Edits to a minibinder against ribosomal protein uL13

The target was the large ribosomal subunit protein uL13 from the Patescibacteria group.

Target sequence: MANSMKNVTIDATGRTLGRIASEAAYILMGKNEPDYQPNIAGKTIVTITNASKIKVTEKKLTQKMYERYSGYPGGLKFLSLKEVVARKGFSEALRLAVYGMLPANKLRPLRMKRLKISE

Starting binder sequence: MRRLRRRLRRLERQMDDLEYYEFFFMVFFVRGPEEGLEYARRYKLANGFDLGPDEPITVETFFRLLDQFEERIDRLDRQYVRTRRQLRRLQ

The predicted pose of the binder on its target:
Amino acid sequence: MANSMKNVTIDATGRTLGRIASEAAYILMGKNEPDYQPNIAGKTIVTITNASKIKVTEKKLTQKMYERYSGYPGGLKFLSLKEVVARKGFSEALRLAVYGMLPANKLRPLRMKRLKISE
Amino acid sequence: MRRLRRRLRRLERQMDDLEYYEFFFMVFFVRGPEEGLEYARRYKLANGFDLGPDEPITVETFFRLLDQFEERIDRLDRQYVRTRRQLRRLQ
């Protein structure tokens, strides 16, 4: 329930997208809790702060691409990371990264609702 | 000129390889060992991960390995930027 929800904060400063997204996804799934069950959405709210201060290489900024159907590193990409950041900021880049880390099942939308990101 | 372009391509491949290994470790951690192993088999990443047959990835081990990958990628990126600047000066 909302009154019993835990809140975990992740400082994005100096960390890469993958590093932050992996930690956020792990916590959103509830894997950090001893009562973890794979069929339960979880109850922890994950807040990522300082999203604009992530560490990104110049190569990744211009060459990493985003697509709707990629489950593979280096797969088909439609928007560069630079374009995603220009359109909707680093918070959107992080949101996309966390989305890709979470299992593609019925729980993913519920888990994404517990993700909060501030620049 | 040809030597610098070859070096740039080699650095790109090295960085791409490390990113693939990093993604495998992230999949291993978040989704589970079985999905991670299946992903690695599909993309031939198994050579880069010597975790033992049944060794589970702990939270501490995962982040330690991830930090190592990021550090190596950072070193390659600095070389990549330097090499690209050298190539641009010759053009």

All structures and outcomes described here were predicted by computation, and none was measured.

The first round made the edit F29L in the binder's first helix, where Phe29 lay against the target's Tyr26 and formed a backbone hydrogen bond to its Lys31. Predicted affinity was lower than for the starting design, which remained the baseline. The variant could not be placed with confidence, but leucine may have been a poorer partner for the tyrosine than a broad aromatic ring.

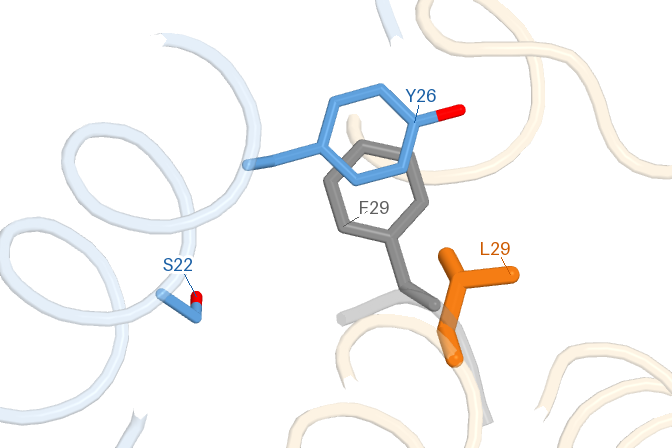
F29L near target Ser22 and Tyr26, with the old side chain gray, the new one orange and the target's residues blue. The close-ups each come from a single predicted structure, whose polar contacts are dashed; the text goes by what most predictions agree on, which may be fewer bonds.

Next came D67Y, in the third helix, where Asp67 formed a salt bridge with the target's Arg19. Predicted affinity was much lower. No reliable binding pose emerged; the loss of the charge pair and the added bulk probably both contributed.

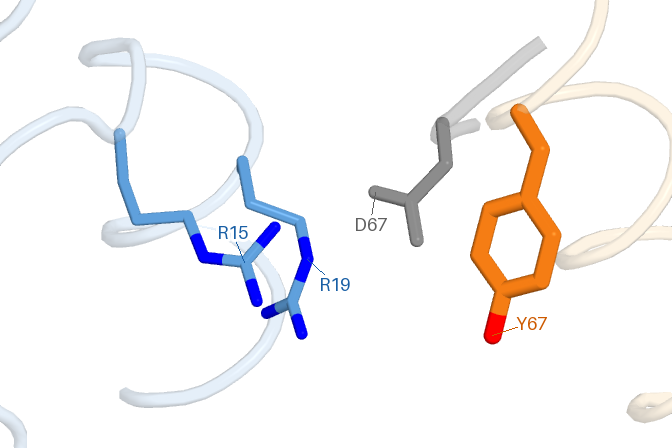
D67Y laid onto the earlier design's pose, near target Arg15 and Arg19.

D77Q altered a third-helix aspartate that rested on the target's Thr57. The variant had far lower predicted affinity, and its placement was uncertain. That modest original contact did not explain so large an effect.

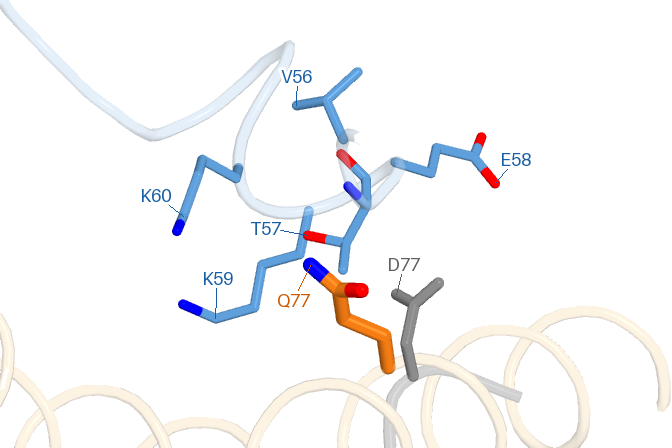
D77Q laid onto the earlier design's pose, beside target residues Val56 to Lys60.

With D67L, leucine replaced the aspartate paired with the target's Arg19. Predicted affinity was again much lower, with no dependable pose. Like tyrosine, leucine presumably put uncharged bulk where the arginine favored a compact carboxylate.

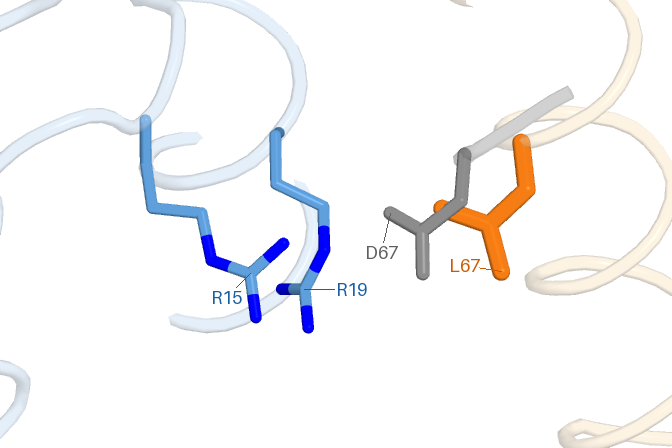
D67L laid onto the earlier design's pose, near target Arg15 and Arg19.

One helical turn away, F63D replaced a phenylalanine that lay against the target's Arg19 and Glu23. Predicted affinity was much higher, and the variant became the baseline. Asp63 formed a salt bridge with Arg19, and its backbone accepted a hydrogen bond from that residue. The binder's Glu70 also paired with Arg19, while its Asp74 lost packing against the target's Lys55. Exchanging a large hydrophobic ring for a smaller polar group probably let the arginine settle among its polar partners.

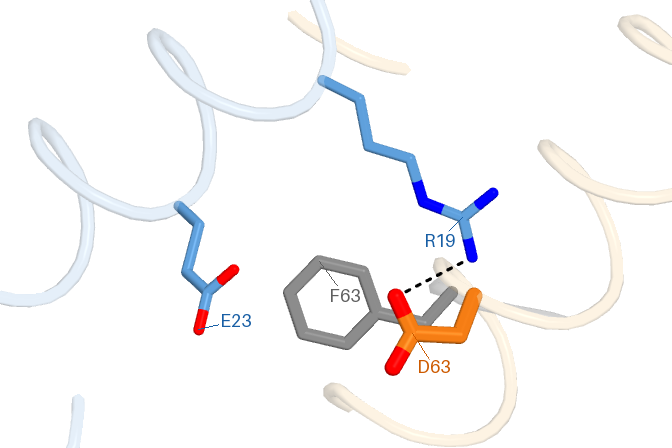
F63D with target Arg19 and Glu23.

P33D changed a loop proline that had no steady contact with the target. This gave a higher predicted affinity and was carried forward. Asp33 made no steady contact either, but the binder's nearby Arg31 gained a hydrogen bond to the backbone of target Leu102 and packed against Pro103, while approaching the like-charged Arg108. Binder Phe29 lost its hydrogen bond to target Lys31, and binder Val30 and Phe62 lost contact with target Met101 and Ser22, respectively. The benefit was probably indirect, perhaps through a shift at the end of the first helix.

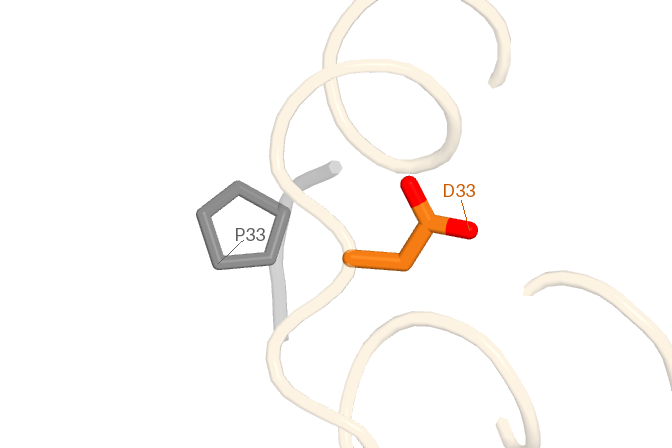
P33D, with no target residue close enough to be drawn.

The following round tested M26L in the first helix, where Met26 nestled against the target's Gly18, Ser22 and Met101. Predicted affinity was far lower than the baseline's. Leu26 touched the same residues, but the binder's Val59 lost contact with the target's Tyr26. Branched leucine may have fitted less well than slender, flexible methionine, although the contacts alone hardly accounted for the size of the loss.

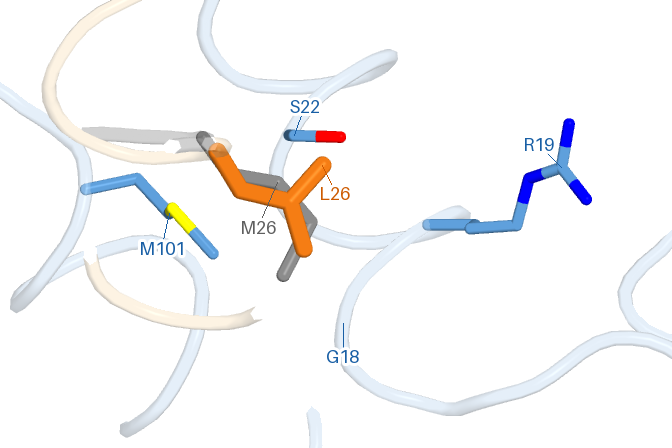
M26L with target Gly18, Arg19, Ser22 and Met101.

R84H removed a third-helix arginine that formed a salt bridge with the target's Glu58 and touched its Thr62. Predicted affinity was essentially unchanged, and the baseline was kept. His84 had no steady contact, while a salt bridge appeared between binder Glu19 and target Lys60. Either the original pair contributed little or the new one compensated for it.

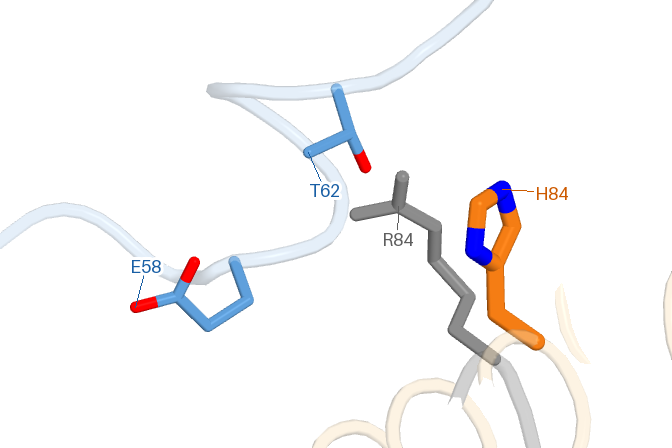
R84H with target Glu58 and Thr62.

R31E reversed a charge at the end of the first helix. Arg31 hydrogen-bonded to the backbone of the target's Gly100, Met101 and Leu102, lay against Pro103 and sat close to Arg108. The result was a much lower predicted affinity. Glu31 only grazed the target's Lys31 and Pro103. A carboxylate cannot donate hydrogen bonds to backbone carbonyls, and this apparently outweighed any relief from repulsion by Arg108.

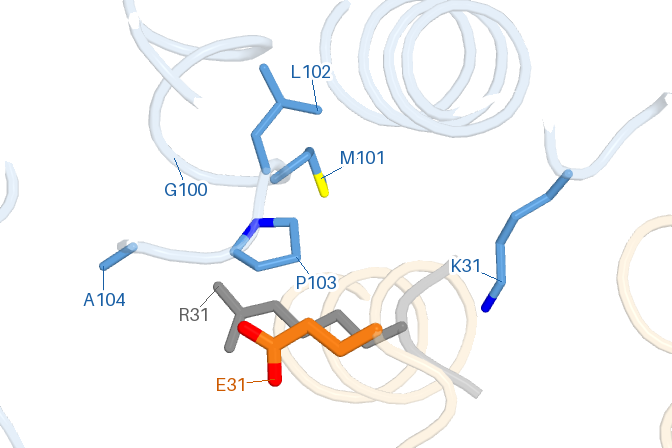
R31E with target Lys31 and the stretch from Gly100 to Ala104.

D63H acted on the aspartate that held the target's Arg19 through a salt bridge and a backbone hydrogen bond. Predicted affinity stayed about the same, and Asp63 was retained. His63 kept the backbone bond without the salt bridge, and binder Glu70 lost its hydrogen bond to target Thr16. This suggested that the earlier gain at position 63 had not depended on negative charge.

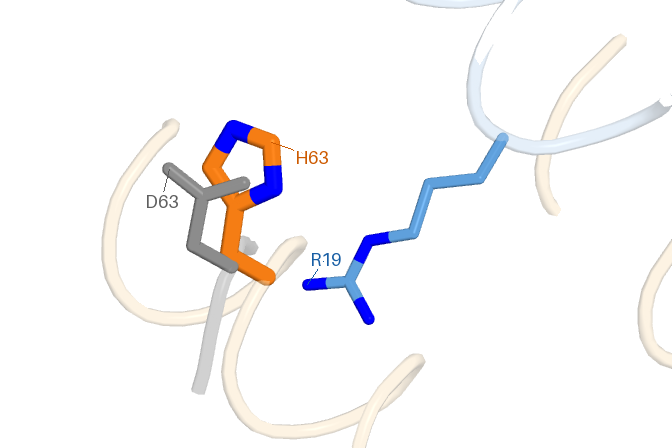
D63H with target Arg19.

D67A trimmed the binder's Asp67, also paired with the target's Arg19, to a methyl group. Predicted affinity was lower. Ala67 scarcely reached the arginine, though binder Glu70 now packed against it. The loss was milder than tyrosine or leucine had caused in the starting design, consistent with the salt bridge mattering in itself and bulk adding a further penalty.

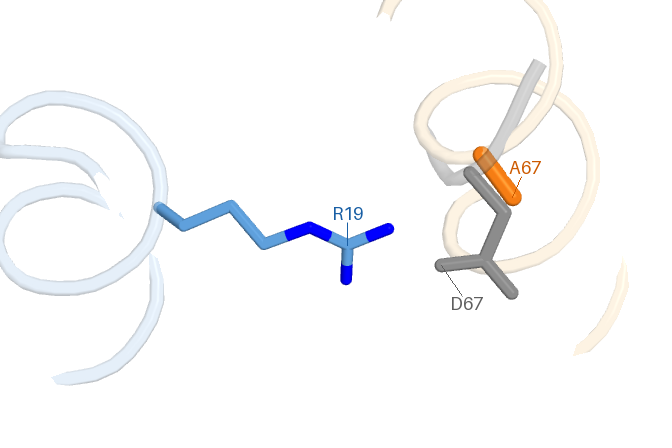
D67A with target Arg19.

In R31L, a hydrophobic side chain replaced the arginine that bonded to the target's backbone from Gly100 to Leu102 and rested on Pro103. The variant's predicted affinity was far lower. Leu31 still touched Pro103 and made a backbone hydrogen bond to the target's Lys31, but the bonds to Gly100, Met101 and Leu102 were gone. Packing alone seemed insufficient here.

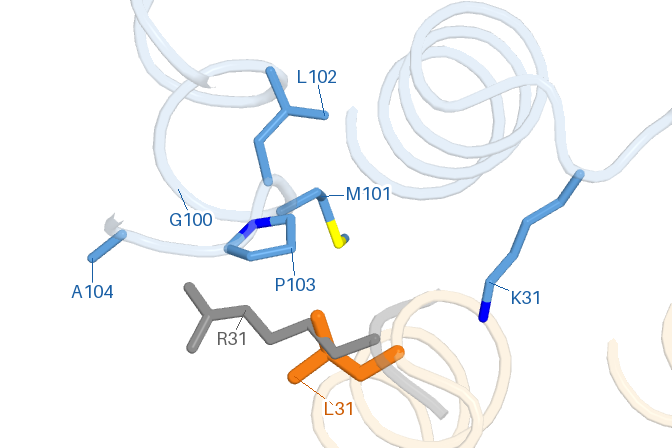
R31L with target Lys31 and the stretch from Gly100 to Ala104.

V30A shortened the adjacent valine, which sat against the target's Ser22 and Ala25 and hydrogen-bonded through its backbone to target Lys31. Predicted affinity was much lower, and the pose was uncertain. Alanine was probably too small to fill the space against the target's helix.

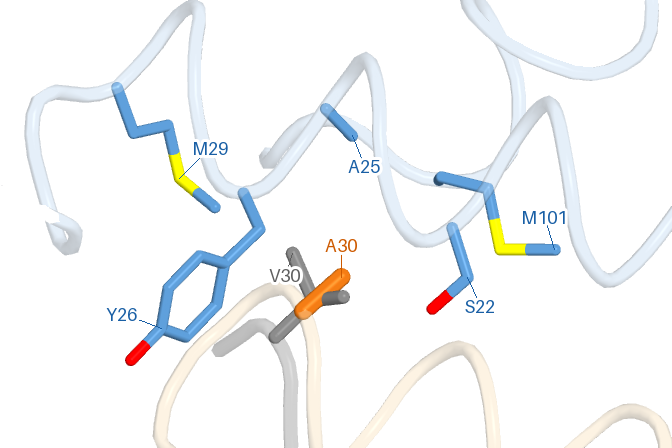
V30A with target Ser22, Ala25, Tyr26, Met29 and Met101.

E70A removed a third-helix carboxylate that formed a hydrogen bond with the target's Thr16 and a salt bridge with its Arg19. A lower predicted affinity followed. Ala70 made no steady contact, and binder Asp77 lost a contact with target Glu58. Since the Thr16 bond had disappeared without evident cost in D63H, the pairing with Arg19 was perhaps the more important loss.

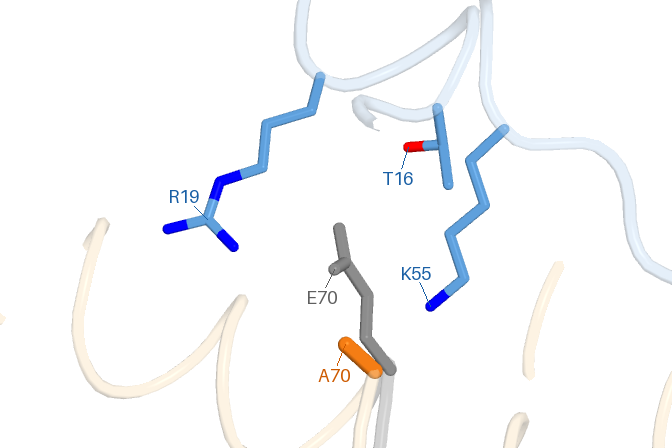
E70A with target Thr16, Arg19 and Lys55.

V30Y put an aromatic ring in place of the valine lying against the target's Ser22 and Ala25. Predicted affinity was far lower, and the model gave no trustworthy arrangement of the complex. Together with the alanine result, this suggested a closely fitted site, for which tyrosine was too large.

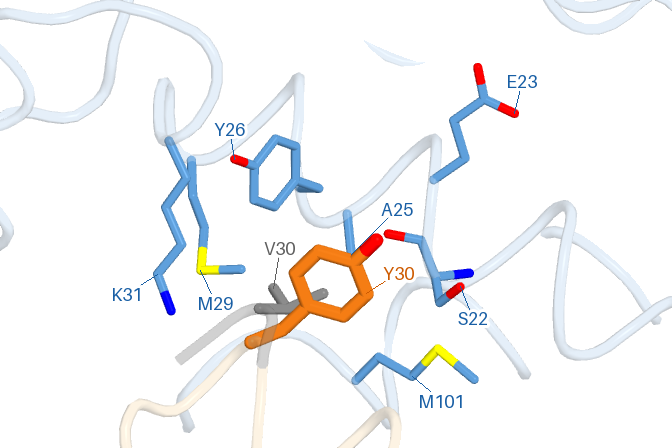
V30Y among target Ser22, Ala25, Tyr26, Met29, Lys31 and Met101.

R31Q substituted a neutral amide for the arginine that engaged the target's backbone from Gly100 to Leu102. Predicted affinity was comparable to that of the baseline, which stayed in place. Gln31 hydrogen-bonded to the backbone of Met101 and packed against Pro103. Unlike glutamate and leucine, glutamine has a side-chain hydrogen-bond donor, so this ability probably mattered more than positive charge. Losing the repulsion from the target's Arg108 may also have offset the missing bonds.

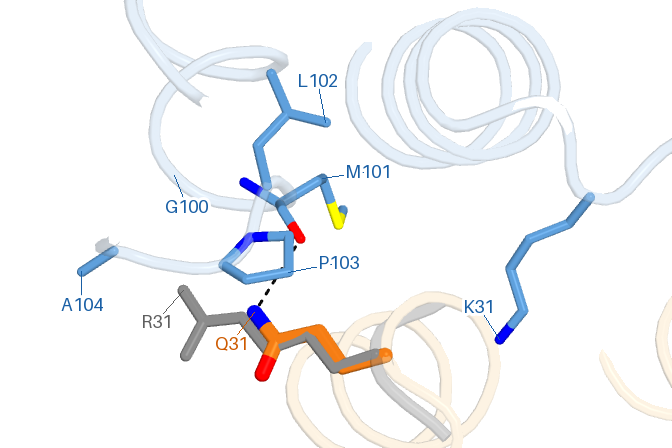
R31Q with target Lys31 and the stretch from Gly100 to Ala104.

D63N exchanged another partner of the target's Arg19, Asp63, for its uncharged counterpart. There was no appreciable change in predicted affinity, and the edit was not adopted. Asn63 kept the backbone bond and replaced the salt bridge with a hydrogen bond, while binder Asp77 lost contact with target Glu58. Aspartate, histidine and asparagine thus served about equally, probably because each was polar and allowed the backbone bond that was absent with phenylalanine.

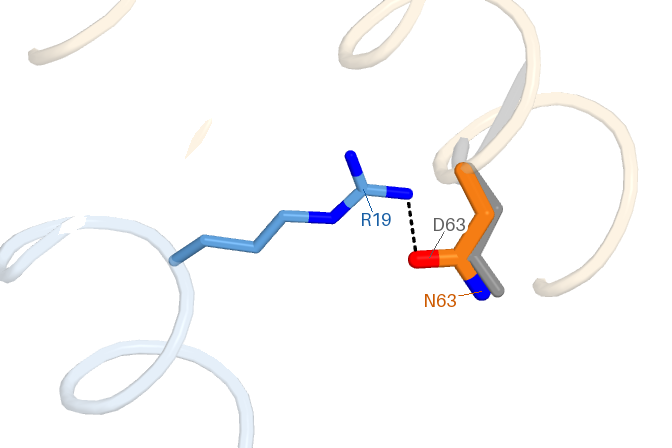
D63N with target Arg19.

F23D changed a first-helix phenylalanine that packed against the target's Met101. Predicted affinity was higher, and this variant became the baseline. Asp23 only brushed the target's Lys64, and binder Glu12 gained a hydrogen bond to target Gln63. Binder Glu19 lost a salt bridge to target Lys59, and binder Asp77 lost its contacts with target Glu58. An acid may have suited this lysine-rich region, but the contacts did not clearly explain the gain.

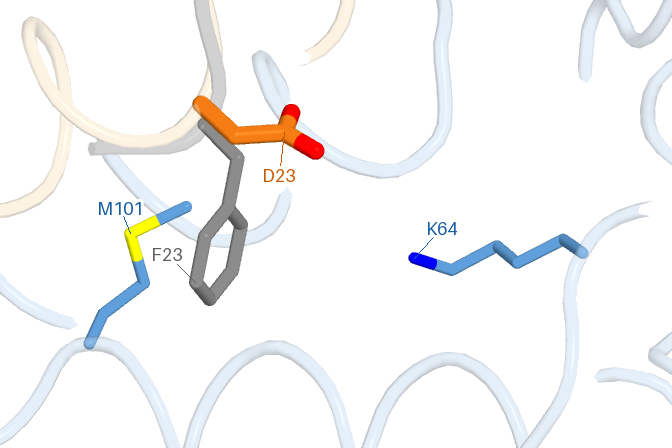
F23D with target Lys64 and Met101.

The best design overall carried F63D+P33D+F23D. Its predicted affinity was much higher than that of the starting design, and its interface was modelled with confidence.

Final binder sequence: MRRLRRRLRRLERQMDDLEYYEDFFMVFFVRGDEEGLEYARRYKLANGFDLGPDEPITVETFDRLLDQFEERIDRLDRQYVRTRRQLRRLQ

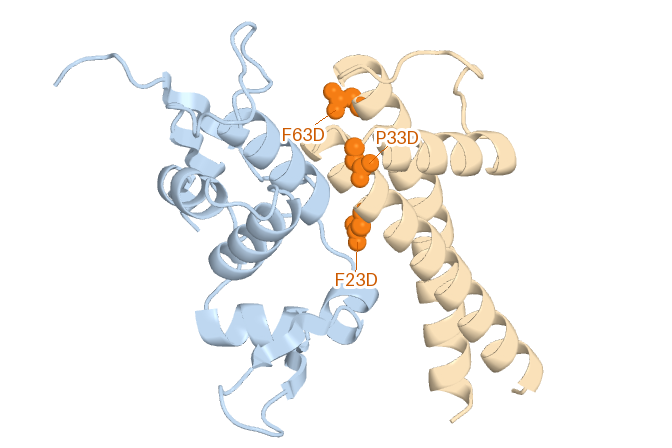
The whole final complex, with the target pale blue, the binder pale orange and the side chains that differ from the start as orange spheres.

Taken together, the predictions favored polar partners around the target's Arg19: acids at binder positions 67 and 70, and aspartate, asparagine or histidine rather than phenylalanine at 63. Against the target surface formed by Gly18, Ser22, Ala25, Tyr26 and Met101, they favored closely fitted nonpolar side chains, namely the binder's Met26, Phe29 and Val30. The target's backbone around Met101 was best served by a long hydrogen-bond donor at binder position 31, either arginine or glutamine. Aspartate was also preferred at 23, 33 and 77, for less clear reasons, whereas Arg84 was replaceable. The binder's Glu12, Met15, Asp16 and Tyr80 surrounded the target's Lys59 but were never tested. By these predictions, the changes to avoid were uncharged and especially bulky residues at 67, loss of the acid at 70 or 77, leucine at 26 or 29, a much smaller or larger residue at 30, and a side chain unable to donate a hydrogen bond at 31.